The binding site on this calcium-binding protein, from an unclassified cyanobacterium, posed a mixed chemical problem. Aromatic and aliphatic side chains offered greasy surface, but they lay among aspartates, asparagines, an arginine and exposed backbone groups, all of which lose water on binding and need polar partners in return. A binder therefore had to bury hydrophobic surface and satisfy polar groups side by side. Every structure and every verdict on binding given here was computed by prediction, and none was measured.

Target sequence: MTHEKVFGTSGDDFQVYLRDNTYLGYGLAGNDVITGNTANDVINGSVGNDSLGGRGGNDFLMGKNGNDVLFGNDGSDYLDGGAGNDYLDGFAYGVNSNADQFDTLIGGTGADTFVLGGLGSVYYRGAGYAVIKDWSAASSDSILVAGDYNLYSQLNLNYNVGTSALDTGIYYGGDLIAIVQDVSAVTLTPTF

Starting binder, a minibinder of 88 residues: DKEIEKDKKEVFRLKDKIFEFTKKNNIDFDEDEVNENIKHVMYQGTSVLEEQLDYLGVDKKTAKELISLYKKIKKVLKRLNKRLKKKQ

Predicted starting complex, target first:
């Protein structure tokens, strides 16, 4: 599959992918800002504290080294923070949010933040959900949740998202909004 | 809790002001972009928003006013989120 390759510099870069193609983007060194388009993009921040946005499409975002911010936005996205303390927000509200969103979130090493809600909104209501593959209390990872905290519940089942080990399903009311792989319980941090 | 509800209302009021400001100044931010910028300012400060506004050709005075609104909403959100954590 052919991508349009875009390389940054060793300094801080600002890149916006304007054409309606699949991009394979590299920030390289420096604190980079890379914004995708409506296509299915692959974006690699490389070294530095990077800000990566997928926009539309089913995107693959890699922060790599540094404290990175990853926004999947519309579509079903794959977000990998890498090393460092990363902020992973796979979800988007928008005019195209009629489709269910299925995001995969990998914090990597370090103290990572997985976002399941904010600014008064609970993410993944309906049939969509996030899969958080590696939340760990030992790594001081956080899961941010919004809405009425009393409506959250956890169910320990095999959701078939990896191994045969049990996972934790996170529900808001009756809606499954996330599956945290291979853990028996998680800590949820309230946020607005 | 009355203080939590007051701060929630203030966040929405400031978000509305940001939308009004962007429309008045022909800065084409949709709701997702405003929300992302709020989250970015919360997590990494204003430098990404500053670069974005410069890229868009927004004049320095207008950019400073918009950034000031994002700083205000950040302050309210930090206070609100601290209170929410205490209630758990």
């Amino acid at each position: 599959m052919t991508h349009e390759k875009v390389f940054g510099t060793s300094g801080d870069d600002f890149q916006v992918y304007l054409r309606d193609n699949t991009y394979l983007g590299y920030g390289l060194a420096g604190n980079d800002v890379i914004t995708g388009n409506t296509a299915n993009d692959v974006i690699n921040g490389s070294v530095g504290n990077d800000s990566l946005g997928g926009r539309g499409g089913n995107d693959f975002l890699m922060g790599k080294n540094g404290n990175d911010v990853l926004f999947g936005n519309d579509g079903s996205d794959y977000l990998d923070g890498g090393a460092g303390n990363d902020y992973l927000d796979g979800f988007a509200y928008g005019v195209n949010s009629n489709a269910d969103q299925f995001d995969t979130l990998i914090g990597g090493t370090g103290a990572d933040t997985f976002v399941l809600g904010g600014l008064g909104s609970v993410y993944y209501r309906g049939a969509g959900y996030a899969v958080i593959k590696d939340w760990s209390a030992a790594s001081s990872d956080s899961i941010l949740v919004a809405g009425d905290y009393n409506l959250y519940s956890q169910l320990n089942l095999n959701y078939n998202v990896g191994t045969s080990a049990l996972d934790t399903g996170i529900y808001y009311g009756g809606d499954l909004i996330a599956i945290v792989q291979d853990v028996s319980a998680v800590t949820l941090t309230p946020t607005f | 809790d009355k203080e939590i509800e007051k701060d929630k209302k203030e966040v929405f009021r400031l978000k509305d002001k940001i939308f009004e400001f962007t429309k008045k100044n022909n800065i084409d931010f949709d709701e997702d972009e405003v929300n992302e910028n709020i989250k970015h300012v919360m997590y990494q400060g204003t430098s990404v928003l500053e670069e974005q506004l410069d890229y868009l050709g927004v004049d320095k005075k207008t950019a400073k006013e918009l950034i000031s609104l994002y700083k205000k909403i950040k302050k309210v959100l930090k206070r609100l989120n601290k209170r929410l954590k205490k209630k758990q």

In the starting model, helix 2 of the binder crossed the polar centre of the site. Its Glu36 formed a salt bridge with target Arg55, Lys39 paired with Asp89, and Tyr43 packed on Val69 and Tyr87. Helix 3 placed Val48, Gln52 and Tyr55 against Val33, Phe14 and Val16. At the other edge, Phe12 of helix 1 and Leu77, Leu80, Asn81 and Leu84 of helix 4 gathered around the target's C-terminal Phe192.

The first mutant carried E36W. Glu36, on helix 2, held the salt bridge with Arg55, packed on Phe71 and hydrogen-bonded to Asn73. As a result of E36W, predicted affinity decreased, and the start remained the best design so far. Trp36 packed on Thr35 and Phe71 but had no charge to offer Arg55, which probably outweighed the added aromatic surface.

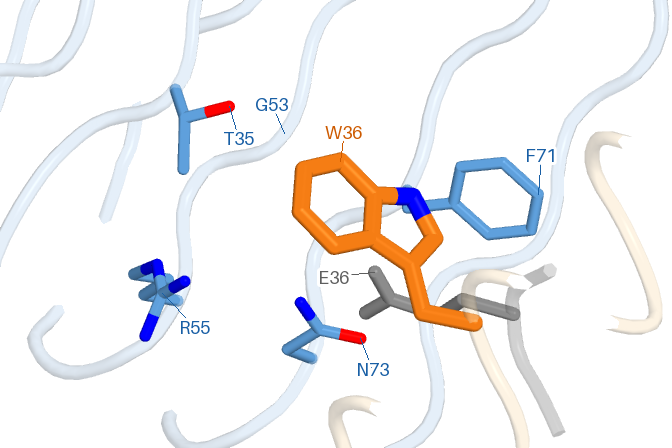
Close-up of E36W, with the old side chain in gray, the new one in orange and target residues Thr35, Gly53, Arg55, Phe71 and Asn73 in blue. Each close-up shows one of several predicted models, with close polar atoms joined by dashes; some don't hold up in repeat predictions, and the text doesn't count them.

The next mutant carried H40Q, also on helix 2, where His40 hydrogen-bonded to Ser51 and packed on Ser51, Val69 and Phe71. The H40Q swap within the binding region was predicted to favor binding to the target, and this mutant became the best design so far. Gln40 kept the hydrogen bond to Ser51 and the packing on Val69, while Glu36 lost its bond to Asn73. These contacts do not explain the gain.

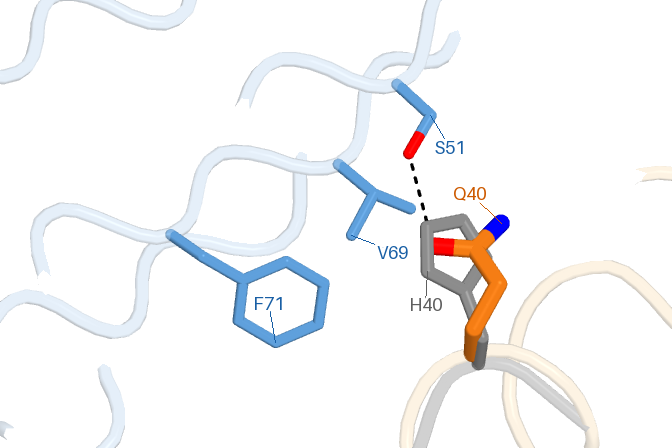
Close-up of H40Q, with target residues Ser51, Val69 and Phe71 drawn.

Three swaps were then combined: E33Y, E36W and V48Y. Glu33 had a salt bridge with Arg55, Glu36 now packed only on Phe71, and Val48 on helix 3 packed on Val33 and Ser51. The sequence containing all three was predicted to bind the target far more loosely, and was set aside. Tyr48 gained a hydrogen bond to the backbone of Asn49, but Tyr33 made only slight contact with Arg55. Removing two acids near that arginine may have contributed, although the swaps cannot be separated.

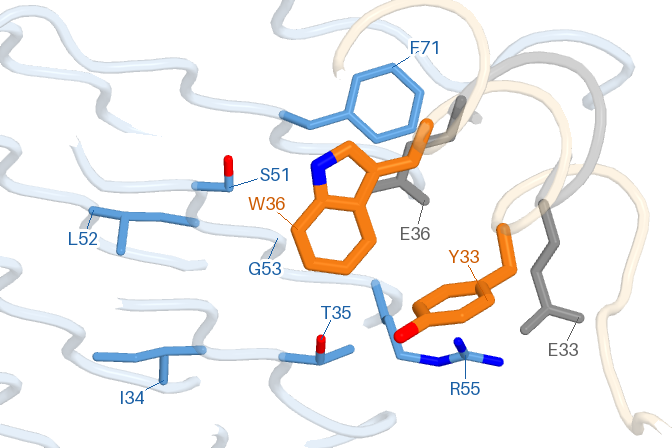
Close-up of E36W and E33Y, with target residues Ile34, Thr35, Ser51, Leu52, Gly53, Arg55 and Phe71 drawn.

Another mutant carried Q44R. Gln44, near the end of helix 2, hydrogen-bonded to the backbone of Asn67 and packed on Val69. As a result of Q44R, predicted affinity held roughly steady, and the swap was not carried forward. Arg44 reached the backbone of both Asn49 and Asn67 but exchanged its packing on Val69 for packing on Asn49, perhaps an even trade.

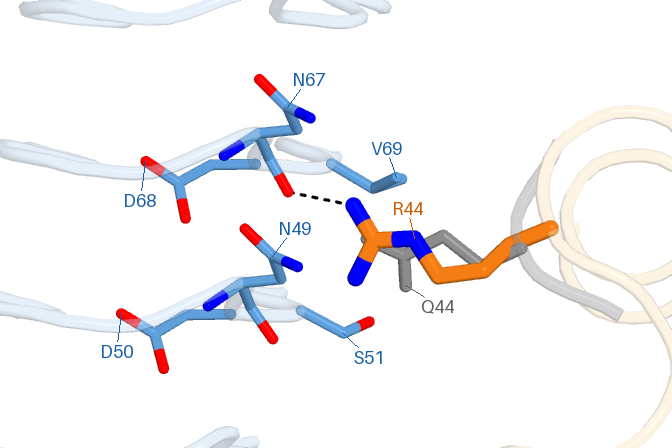
Close-up of Q44R, with target residues Asn49, Asp50, Ser51, Asn67, Asp68 and Val69 drawn.

E36R was next tested together with L80I and N81S. Glu36 packed on Phe71 and Leu80 on Phe192, while Asn81 hydrogen-bonded to Thr191 and to the backbone of Phe192. These swaps within the binding region were together predicted to disfavor binding to the target, and the best design so far stood. Arg36 brought a second positive charge close to Arg55, Ile80 still packed on Phe192, and Ser81 had no steady contact. Charge repulsion and the lost hydrogen bonds are both plausible causes.

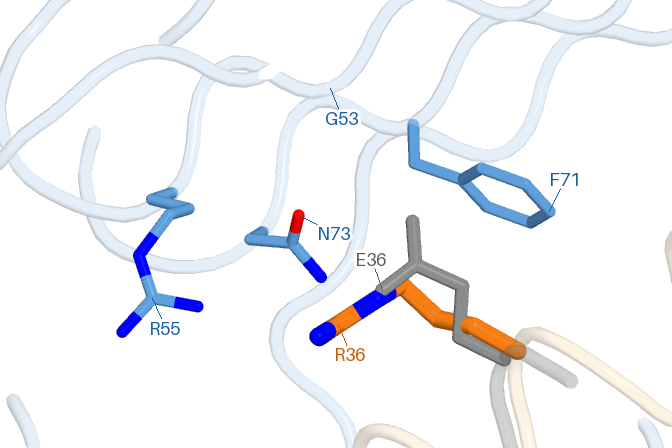
Close-up of E36R, with target residues Gly53, Arg55, Phe71 and Asn73 drawn.

The following mutant combined N35S, Q44M and N81Y. Asn35 packed on Tyr93 and Leu119; Gln44 and Asn81 made the polar contacts already described. The sequence containing these swaps was predicted to bind the target with about unchanged tightness, so it did not replace the best design so far. The binder shifted on the target: Met44 packed on Thr35, Ser51, Leu52 and Phe71, and Tyr81 kept the hydrogen bond to the backbone of Phe192 while packing on its ring. New hydrophobic contacts may have offset the loss of the salt bridge between Glu33 and Arg55.

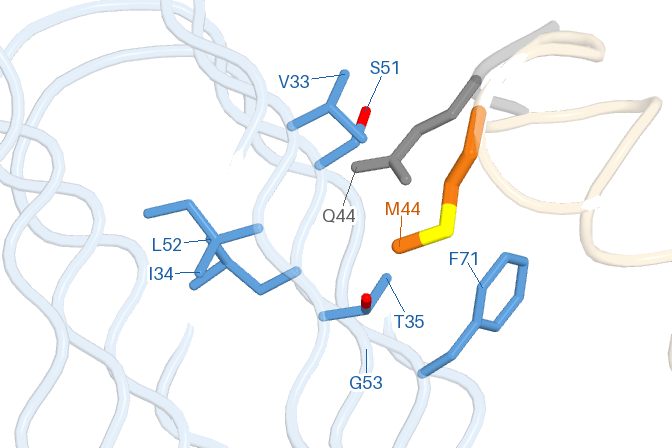
Close-up of Q44M, with the old binder laid onto the new pose and target residues Val33, Ile34, Thr35, Ser51, Leu52, Gly53 and Phe71 drawn.

Four swaps came together in the next mutant: E36Q, Y43D, Q44F and V48A. Tyr43 packed on Val69 and Tyr87 and hydrogen-bonded to the backbone of Asn85, and Val48 packed on Val33 and Ser51. As a result of the four swaps, predicted affinity decreased sharply, and none was kept. The model gave no trustworthy placement of the binder, so no new contacts can be described. Replacing an aromatic residue with a charged one at position 43 may have hurt, but the set does not isolate it.

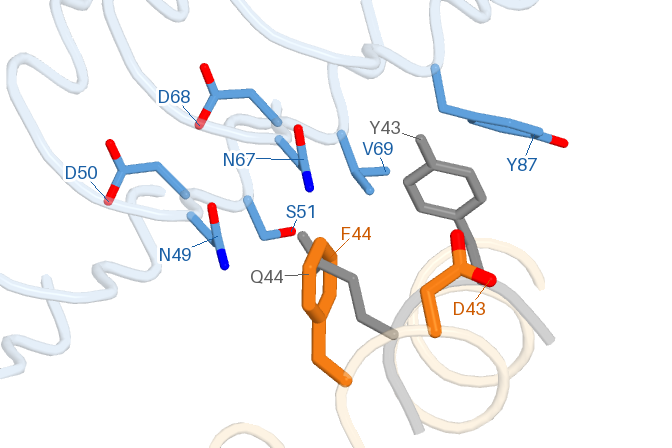
Close-up of Q44F and Y43D, with target residues Asn49, Asp50, Ser51, Asn67, Asp68, Val69 and Tyr87 drawn.

L84E was tested alone. Leu84, on helix 4, packed on Pro190, Thr191 and Phe192. The swap within the binding region was predicted to disfavor binding to the target, and Leu84 was retained. Glu84 still touched Pro190 and Thr191 but not Phe192, and Gln88 lost a hydrogen bond to Tyr149. A charged side chain probably suited this largely hydrophobic patch poorly.

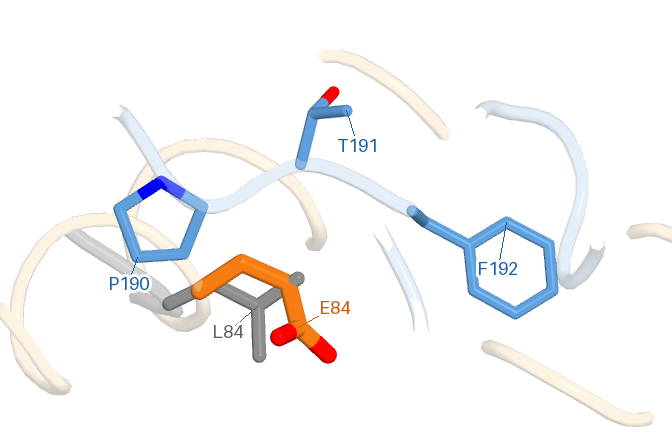
Close-up of L84E, with target residues Pro190, Thr191 and Phe192 drawn.

A further mutant combined F12L, E36V, V48A and Y55V. Phe12 packed on Phe192, Glu36 on Phe71, Val48 on Val33 and Ser51, and Tyr55 on Phe14 and Val16. The sequence containing these swaps was predicted to bind the target more loosely, leaving the best design so far in place. Leu12 and Val36 kept their main contacts, but Ala48 only grazed Val33 and Val55 lost Val16. Smaller side chains probably buried less surface, though no single swap can be blamed.

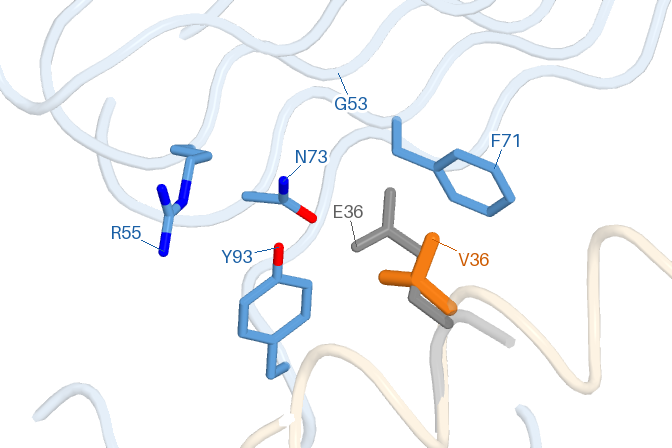
Close-up of E36V, with target residues Gly53, Arg55, Phe71, Asn73 and Tyr93 drawn.

E36H returned to position 36 by itself, where Glu36 packed on Phe71. As a result of E36H, predicted affinity decreased, and the glutamate stayed. His36 also packed on Phe71, while Gln40 lost its contact with Val69. Loss of the negative charge near Arg55 is a likely reason.

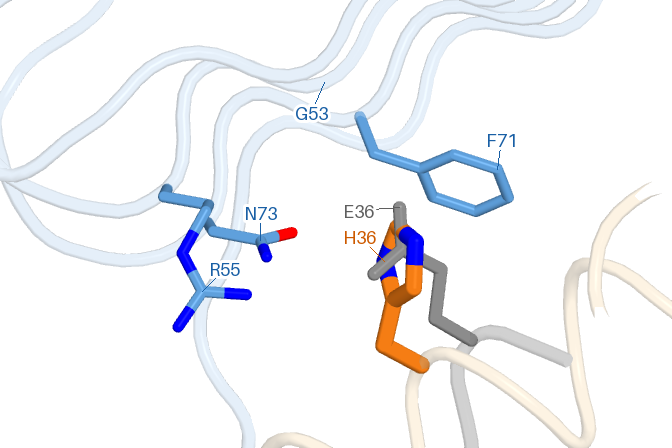
Close-up of E36H, with target residues Gly53, Arg55, Phe71 and Asn73 drawn.

The next mutant carried D30S, L77A and K85R. Asp30 had no steady contact, Leu77 packed on Leu119 and Phe192, and Lys85 packed on Thr189. These swaps within the binding region were predicted to have a roughly neutral influence on binding to the target, and were not carried forward. Ala77 lost both of its contacts, whereas Arg85 packed on Thr189 and Pro190 and hydrogen-bonded to Thr191 and to the backbone of Pro190. The new polar contacts may have compensated for the lost packing.

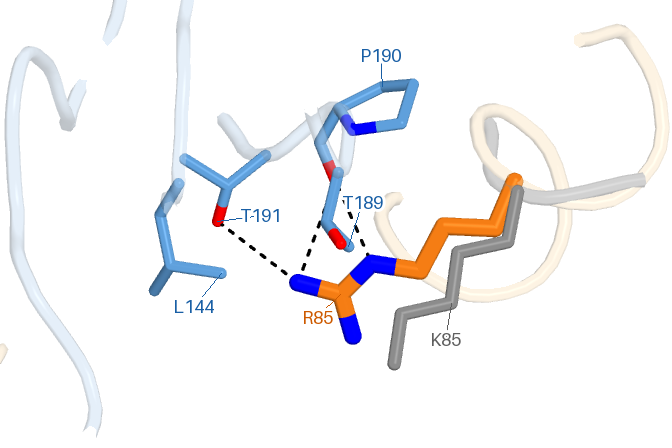
Close-up of K85R, with target residues Leu144, Thr189, Pro190 and Thr191 drawn.

E31W changed a helix 2 residue that had no steady contact with the target. The sequence containing E31W was predicted to bind the target more loosely, and was set aside. Trp31 made no steady contact either, and Asp32 moved away from the like charge of Asp74, so the contacts do not explain the loss.

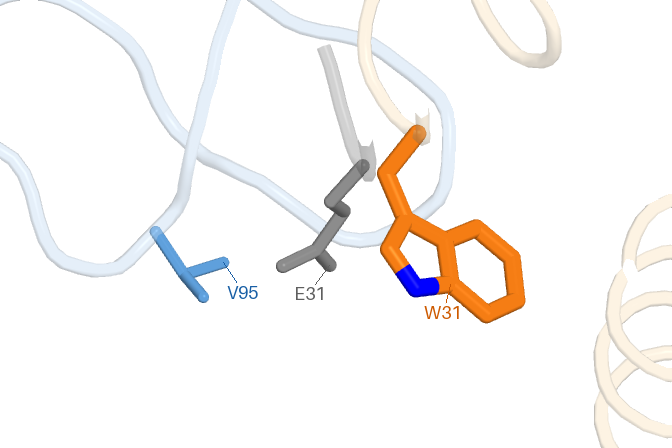
Close-up of E31W, with target residue Val95 drawn.

N81S was then tested alone. Asn81 packed on Thr191, hydrogen-bonded to it, and hydrogen-bonded to the backbone of Phe192. As a result of N81S, predicted affinity decreased, and Asn81 was kept. Ser81 made only slight contact with Pro190 and Thr191, and Lys85 lost its packing on Thr189. The shorter side chain probably could not replace the hydrogen bonds of asparagine.

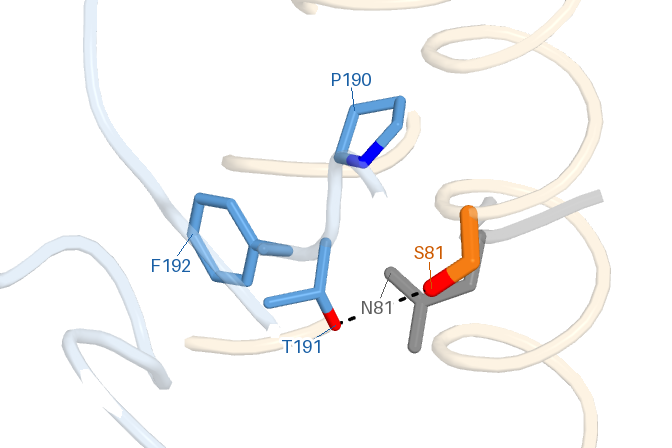
Close-up of N81S, with target residues Pro190, Thr191 and Phe192 drawn.

Another mutant combined M42V, Q44R, E51K and K85I. Met42 had no steady contact, Gln44 bonded to the backbone of Asn67, Glu51 packed on Phe14, and Lys85 packed on Thr189. These swaps were together predicted to favor binding to the target, and all four entered the best design so far. Lys51 formed a salt bridge with Asp12 and a hydrogen bond to the backbone of Asn31, Arg44 bonded to the backbone of Asn49, Asp50 and Asn67, and Ile85 packed on Thr189 and Pro190. Because Q44R alone had been about neutral, the reversal of charge opposite Asp12 is a reasonable, though unisolated, explanation.

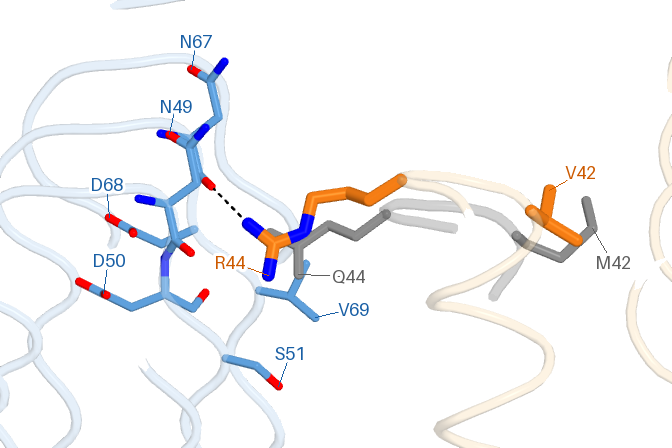
Close-up of Q44R and M42V, with target residues Asn49, Asp50, Ser51, Asn67, Asp68 and Val69 drawn.

D32M, E36M, N81S and L84Y were tried together on this new background. Asp32 lightly touched Arg55 and Tyr93, Glu36 packed on Phe71 and had regained its hydrogen bond to Asn73, and Asn81 and Leu84 held the C-terminal strand residues as before. The sequence containing these swaps was predicted to bind the target far more loosely, and was rejected. Met36 kept only Phe71, Ser81 had no steady contact, and Tyr84 lost Phe192 despite a new hydrogen bond to the backbone of Gly147. N81S had been unfavorable alone and probably contributed, but the others cannot be ranked.

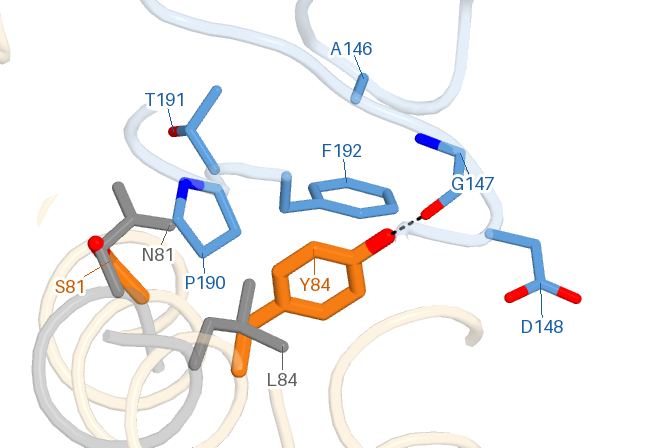
Close-up of L84Y and N81S, with target residues Ala146, Gly147, Asp148, Pro190, Thr191 and Phe192 drawn.

The next mutant carried F12Y, T22N and F29M. Phe12 packed on Phe192, while Thr22 and Phe29 had no steady contact. As a result of these swaps, predicted affinity increased, and all three were carried forward. Tyr12 still packed on Phe192, the other two new residues remained without steady contact, and Asp32 gained a hydrogen bond to the backbone of Gly94. That bond may have helped, but the contacts do not show which swap mattered.

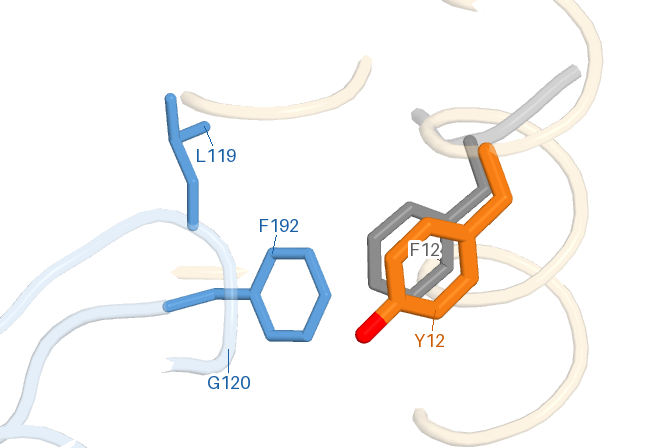
Close-up of F12Y, with target residues Leu119, Gly120 and Phe192 drawn.

This last mutant was the best design overall, and it was predicted to bind far better than the start. It carried F12Y, T22N, F29M, H40Q, M42V, Q44R, E51K and K85I.

Final binder: DKEIEKDKKEVYRLKDKIFEFNKKNNIDMDEDEVNENIKQVVYRGTSVLEKQLDYLGVDKKTAKELISLYKKIKKVLKRLNKRLIKKQ

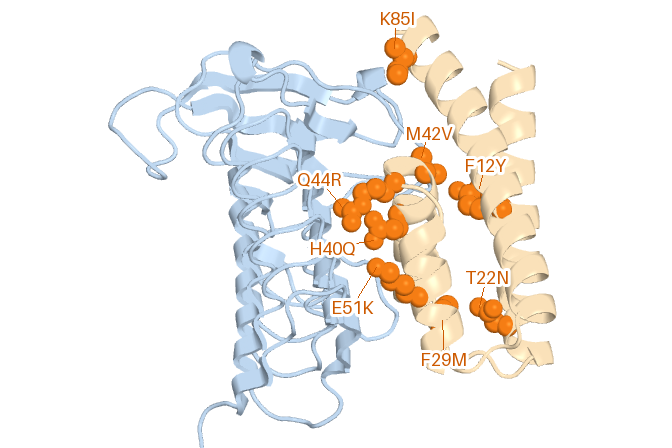
The whole final complex, with the target in pale blue, the binder in pale orange and the side chains that differ from the start as orange spheres.

Taken together, the predictions favored a binder that matched the site's two characters separately. Around Arg55, position 36 called for an acid: tryptophan and histidine were each unfavorable alone, and no combination that replaced Glu36 improved on the best design so far. At position 40, a neutral polar glutamine that bonded to Ser51 was preferred to histidine. Position 44 accepted glutamine or arginine about equally when tested alone, both reaching target backbone. A lysine at position 51, facing Asp12, appeared only within a favorable combination, so its value is probable rather than shown.

Around Phe192, the predictions favored a hydrophobic residue at position 84, where glutamate was unfavorable alone, and an asparagine at position 81, where serine was too short to hold Thr191 and the backbone of Phe192. An aromatic residue at position 12 suited the same patch, although the preference for tyrosine over phenylalanine was not isolated. Tyr43, Val48 and Tyr55 were best left in place, since the combinations that altered them fared worse, with the same doubt about individual blame. The changes to avoid were positive or uncharged residues at position 36, charge against the C-terminal hydrophobic patch, and side chains too short to keep a hydrogen bond. E31W added a further caution: a residue without steady contact could still matter to the prediction.